The target was a bacterial DUF6953 family protein.

Target sequence: MTQTNQSVAQWLYNEIMEKGYVYQGSAVYEISKKFGDTFVYTNKNGNLAISEKVLGEFKKLKNNISEGSIEWDRSERAWRYKQ

Starting nanobody, numbered sequentially along its chain: EVQLVESGGGLVQPGGSLRLSCAASGFTFKDYGLIGWVRRAPGKGEELVAYISIVFGTTDYADSVKGRFTISADISKNTAYLQMNSLRVEDTAVYYCAKLKSFSLSDYYHWGQGTLVTVSS

Computed backbone of the complex, before any changes:
Amino acid sequence: MTQTNQSVAQWLYNEIMEKGYVYQGSAVYEISKKFGDTFVYTNKNGNLAISEKVLGEFKKLKNNISEGSIEWDRSERAWRYKQ
Amino acid sequence: EVQLVESGGGLVQPGGSLRLSCAASGFTFKDYGLIGWVRRAPGKGEELVAYISIVFGTTDYADSVKGRFTISADISKNTAYLQMNSLRVEDTAVYYCAKLKSFSLSDYYHWGQGTLVTVSS
């Protein structure tokens, strides 16, 4: 089965929902390792980042939550599921 | 607690059809909508045969079942289905419904007890 932006976004979403708190740096590393380098890029600051296409699909999943929300922790650069 | 309860297995002749059901509790397909069917043939490992992503409305299938099997879901009943047509002897397996992390076999959270499908003349 082929990896797509949607499948990577689904993995990210599921990890956040299961663990409750996920660092972006940890997620980008796992994405590169599990799915490959086509889903990540080097940003203006020289840091590895998740592709905008993946994040776009992830936003769709985040916006579909029935109870609670996924919030961005700017100071820790992490996602938190808040119920 | 998360539970997945499969049903609809049985004995069928080659070329026949079966419809499997998977009733889920402890989570909702709406909020956690990556569900798959995994099968384990006697003496063999596990094979992910189909998955559905509820939010994206997308499905995919293993090459071995493509064109013959159809996965679907009823969000209001929190139930997934596998329609199996043109069954072959090699489709004989225990079929499990799984709450997937991704579409890799090593990346699923939970699966049920399974339902046996036997395809034999």

All structures and binding changes were computed predictions, and none was checked by measurement.

The first step was S53L, and predicted affinity rose sharply. Serine at this CDR2 position had only grazed target Q10, whereas leucine lay against Q6, S7 and Q10 on a target helix. Binder T58 also gained a hydrogen bond to target Q6. Polar residues offer carbon surfaces too, and leucine probably covered what serine could not reach. This variant became the incumbent, the design on which further swaps were made.

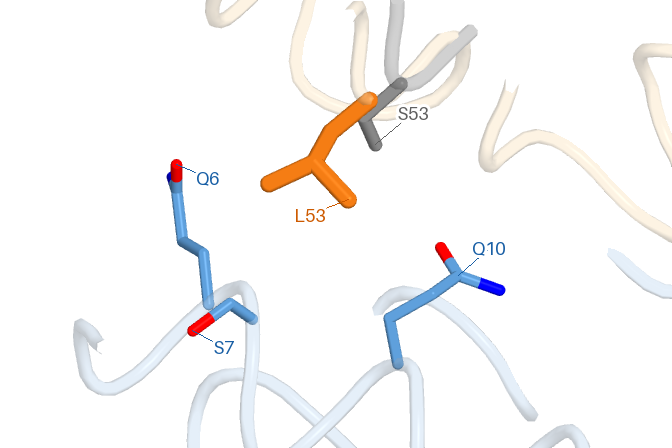
S53L beside target Q6, S7 and Q10, with the old side chain gray, the new one orange and target residues blue. The close-ups each come from a single predicted structure, whose polar contacts are dashed; the discussion ignores those that don't recur across predictions.

Swapping in G33I/L34S left a much weaker predicted binder. In CDR1, isoleucine 33 brushed target Q10 as glycine had, while serine 34 gave up leucine's close fit against it. Binder Y32 found new contacts, but L53, V55 and F56 each lost some packing, suggesting that the disturbance spread into CDR2.

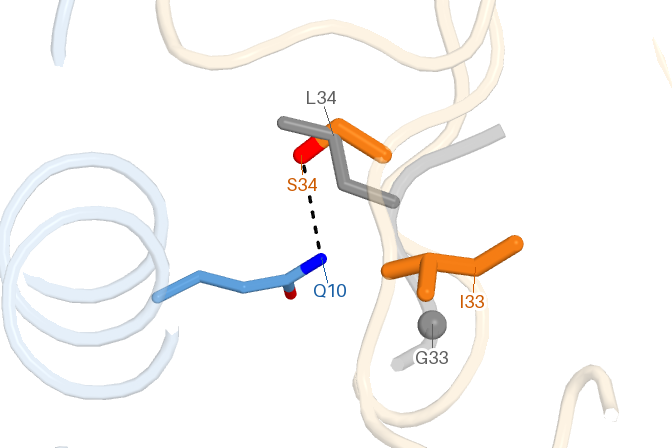
G33I/L34S beside target Q10.

Compared with the incumbent, G33S/F56H showed a large loss of predicted affinity. Binder F56, in CDR2, had nestled among target Q6, E57, K60 and L61. A smaller, more polar ring might have suited that site poorly, but the variant could not be placed reliably on the target, so no contacts explained the result.

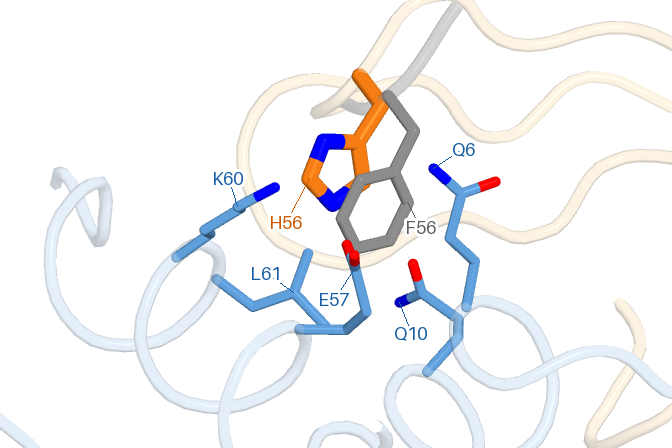
F56H among target Q6, Q10, E57, K60 and L61.

Predicted affinity for L100I stayed about the same. Either isomer at this CDR3 position only skimmed target N14, so the branching of the side chain seemed to matter little. Binder Y109 lost its packing against that asparagine at no evident cost, and the incumbent was kept.

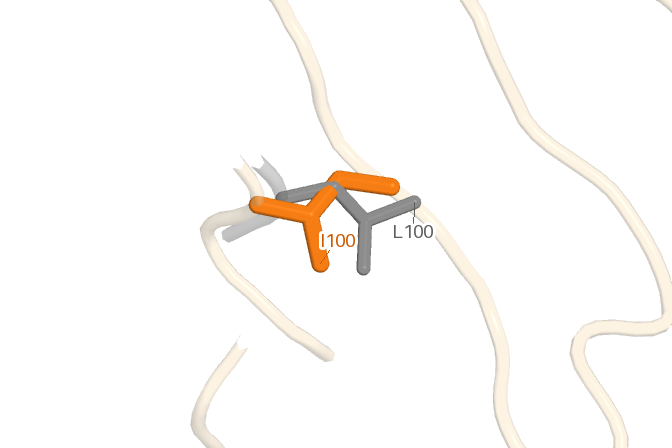
L100I, with no target residue near enough to be drawn.

Introducing K30R/F103L made a stronger predicted binder. In CDR1, arginine kept the backbone hydrogen bond to target N64 and also leaned on target S66. In CDR3, leucine covered target Q3 and S7 as phenylalanine had, and neighboring S102 settled against target W11. Either the longer arginine or the slimmer leucine could have helped, and both were carried forward.

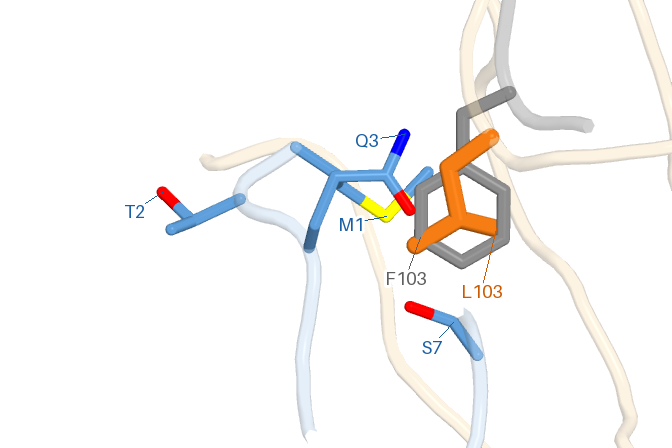
F103L beside target M1, T2, Q3 and S7.

Against this new incumbent, D31N/L53S suffered a large loss of computed affinity. Asparagine 31 in CDR1 kept a hydrogen bond to target S66 but lost the backbone bond to target Y13, and binder R30 let go of target N64 and S66. Serine 53 surrendered the packing along the helix. Since this reversed the first step, it probably explained much of the loss.

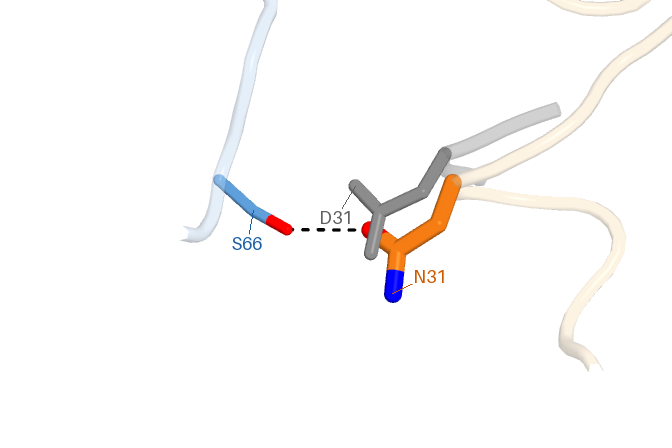
D31N beside target S66.

Predicted affinity for G33A/K101L fell steeply. Binder K101, in CDR3, had formed salt bridges with target E15 and E18 and a backbone hydrogen bond to target N14. Leucine made none of these and only grazed target W11. Alanine 33 added no real contact, and binder L53 slipped off target S7. This step alone could not apportion the damage.

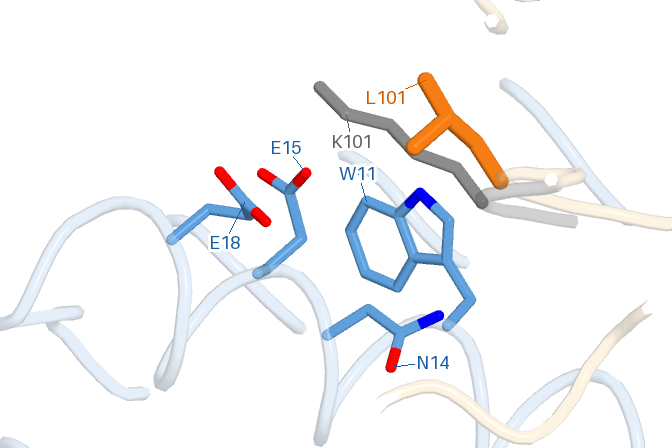
K101L among target W11, N14, E15 and E18.

Swapping in F56V left the binder far weaker in the model. Phenylalanine had spanned target Q6, E57, K60 and L61, whereas valine scarcely reached Q6 and E57. Binder R30 also lost its backbone bond to target N64. Hydrophobicity alone seemed insufficient: covering the target's leucine and the carbon stems around it apparently took a larger side chain.

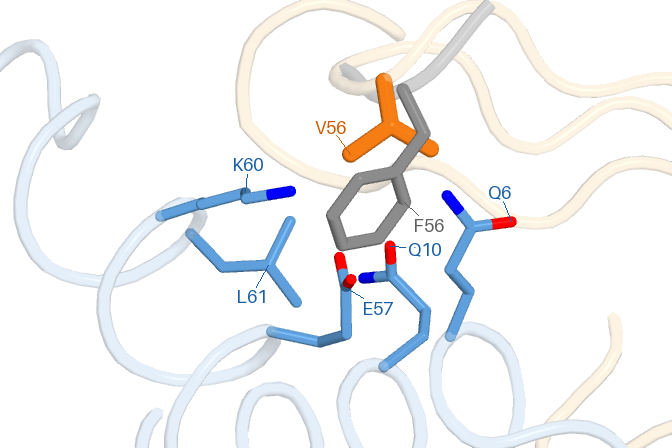
F56V among target Q6, Q10, E57, K60 and L61.

Relative to the incumbent, L103W showed a large drop in predicted affinity. Tryptophan retained contact with target Q3 and S7 and added M1. However, binder S102 came away from target W11, and binder K101 lost its salt bridge to target E15. The bulky ring may have gained its own contact by displacing the rest of CDR3.

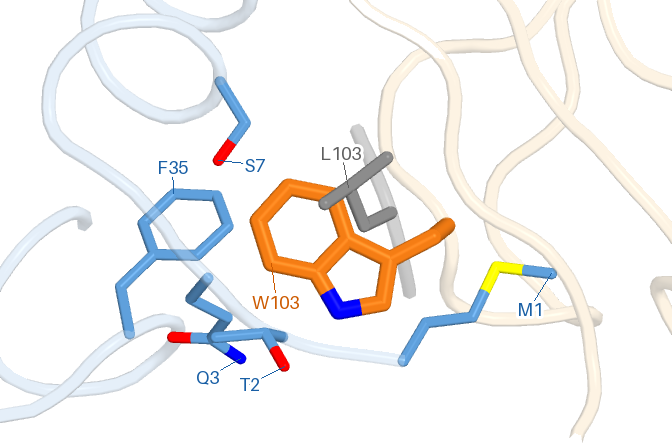
L103W among target M1, T2, Q3, S7 and F35.

Computed affinity for F56I/S102W went down sharply. Isoleucine held target Q6 and L61 but not E57 or K60, again suggesting too little reach. Tryptophan 102 added target K34 to serine's contacts with W11 and F35, yet the links from binder T58 to target Q6 and from binder K101 to target E15 disappeared. Either swap could have contributed.

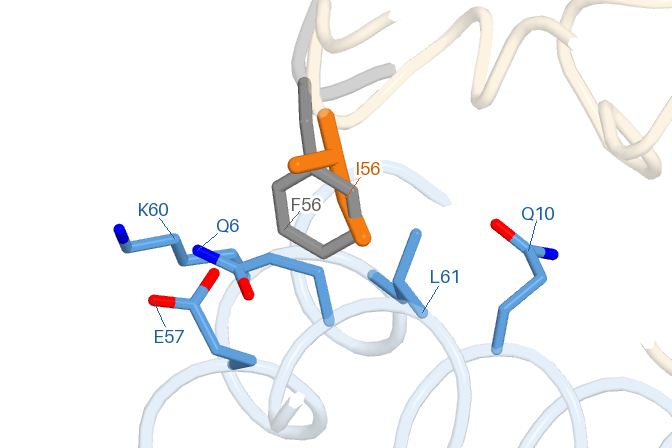
F56I among target Q6, Q10, E57, K60 and L61.

Bringing in Y32H/S104L gave a stronger predicted binder. In CDR1, histidine gave up tyrosine's hydrogen bond and packing with target N14. In CDR3, serine 104 had hardly met target Q3, whereas leucine rested against target K34 and F35. Covering an aromatic ring and a lysine stem plausibly outweighed the losses, although neither swap was tested alone. Both entered the incumbent.

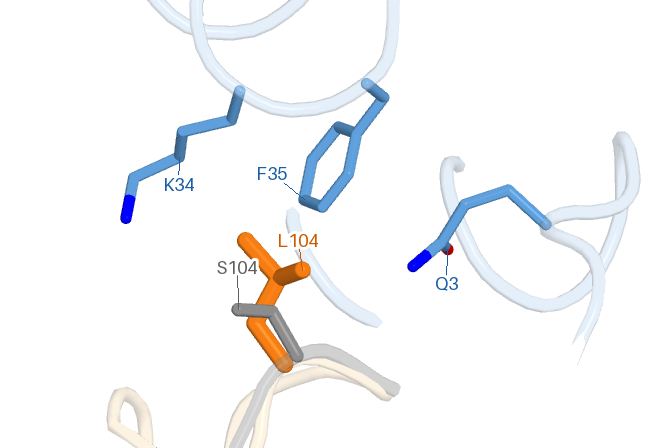
S104L beside target Q3, K34 and F35.

Compared with that incumbent, S102M showed a loss of predicted affinity. Serine had fitted against target W11 and F35, while methionine kept F35 and traded W11 for K34. Binder K101 lost its backbone bond to target N14, and binder L34 and D60 lost packing farther away. A small residue probably let the loop sit closer.

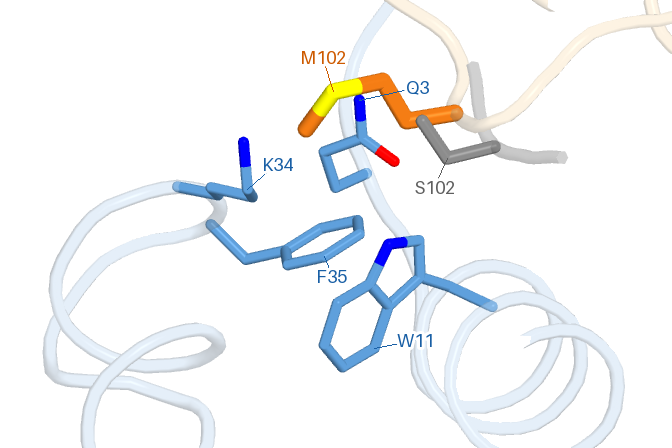
S102M among target Q3, W11, K34 and F35.

Predicted affinity for L53V/L103G dropped steeply. Valine touched target S7 and Q10 instead of Q6 and Q10, and glycine replaced leucine's packing against target Q3 and S7 with a backbone hydrogen bond to Q3. Binder Y51 and T58 found new partners, but these apparently could not make up for less nonpolar surface and perhaps a floppier CDR3.

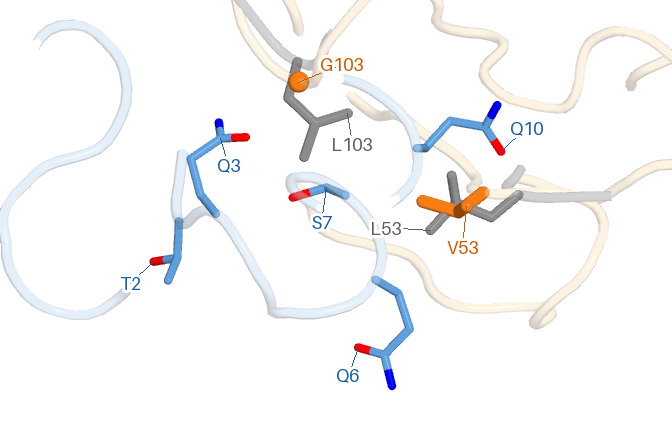
L53V/L103G beside target T2, Q3, Q6, S7 and Q10.

Swapping in T58A/K101L left a roughly equal predicted binder, and the incumbent stayed. Alanine in CDR2 lost the hydrogen bond to target Q6. Leucine lost the salt bridges to target E15 and E18 but kept the backbone bond to N14, while binder K99 took over the bridge to E18, possibly compensating. K101L was thus tolerable here, casting suspicion on G33A in the earlier pair.

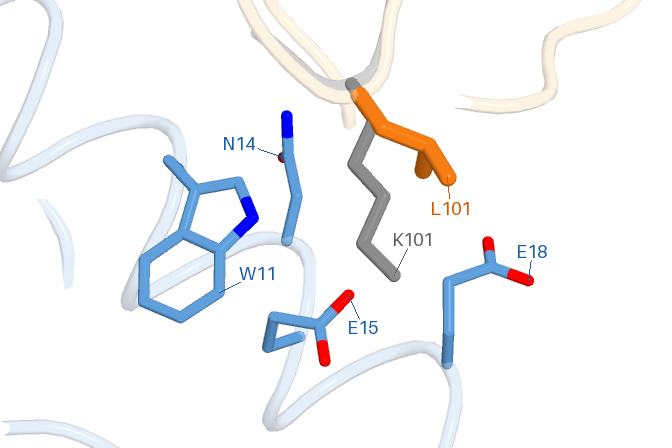
K101L beside target W11, N14, E15 and E18.

Set against the incumbent, L53Q/L103T lost predicted affinity. Glutamine stayed against target Q6 and hydrogen-bonded to its backbone and to target Q10. Threonine bonded to target Q3 but lacked leucine's packing there and at S7. Polar groups must shed water to form such bonds, which may be why they did not repay the lost nonpolar contact.

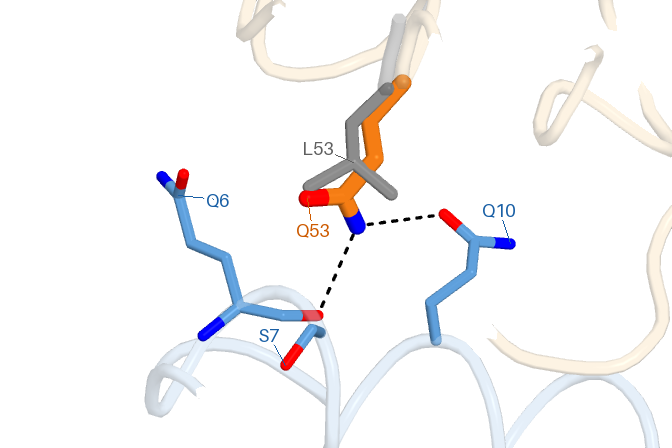
L53Q beside target Q6, S7 and Q10.

Modelled affinity for S102F/L103H fell a long way. Phenylalanine added contact with target K34 while binder L104 lost it, as though the two competed for space. Histidine hydrogen-bonded to target Q3 but left S7, and binder K101 parted from target E15. Crowding in CDR3 was a plausible cause.

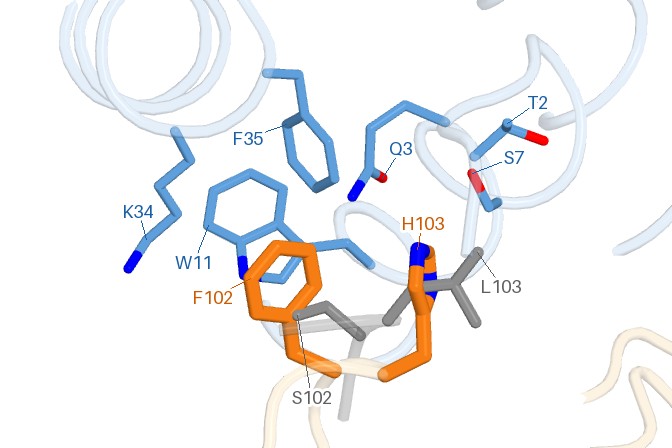
S102F/L103H among target T2, Q3, S7, W11, K34 and F35.

Introducing L53Q/D107W produced a much weaker predicted binder. Glutamine again bonded to target Q6 and Q10. In CDR3, D107 had made a hydrogen bond to target W11 and a salt bridge with target K34, whereas tryptophan found no stable contact. The loss exceeded that of the other L53Q pair, suggesting that the aspartate mattered.

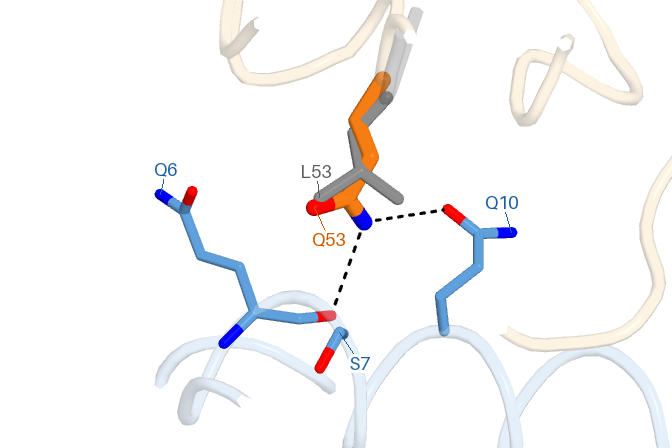
L53Q next to target Q6, S7 and Q10.

The best design overall carried K30R/Y32H/S53L/F103L/S104L. It was predicted to bind far better than the start, with a confidently modelled interface.

Final sequence: EVQLVESGGGLVQPGGSLRLSCAASGFTFRDHGLIGWVRRAPGKGEELVAYILIVFGTTDYADSVKGRFTISADISKNTAYLQMNSLRVEDTAVYYCAKLKSLLLSDYYHWGQGTLVTVSS

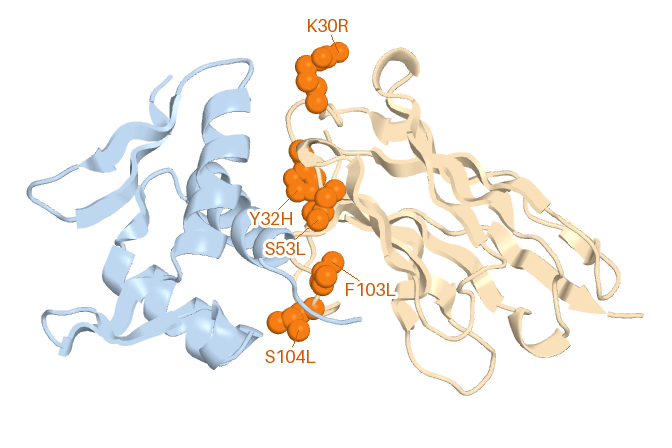
The whole final complex, with the target pale blue, the binder pale orange and side chains that differ from the start as orange spheres.

Taken together, the predictions favored nonpolar side chains of fitting size in CDR2 and CDR3. The clearest cases were leucine at binder position 53, against target Q6 and Q10, and phenylalanine at 56, across target Q6, E57, K60 and L61. CDR3 did best with a small serine at 102 beside target W11 and F35, and leucine at 103 against target Q3 and S7. Paired swaps gave less direct support to leucine at 104 over target K34 and F35, aspartate at 107 facing target W11 and K34, and arginine at 30 near target S66. A binder lysine near target E18 also seemed useful, whether at 101 or 99.

The predictions disfavored shrinking binder position 53 or 56, enlarging 102, and placing tryptophan at 103. Variants that replaced G33, or exchanged the leucines at 53 and 103 for polar residues, also fared worse, though always as paired swaps. Extra contacts at one position offered little when its neighbors lost their fit.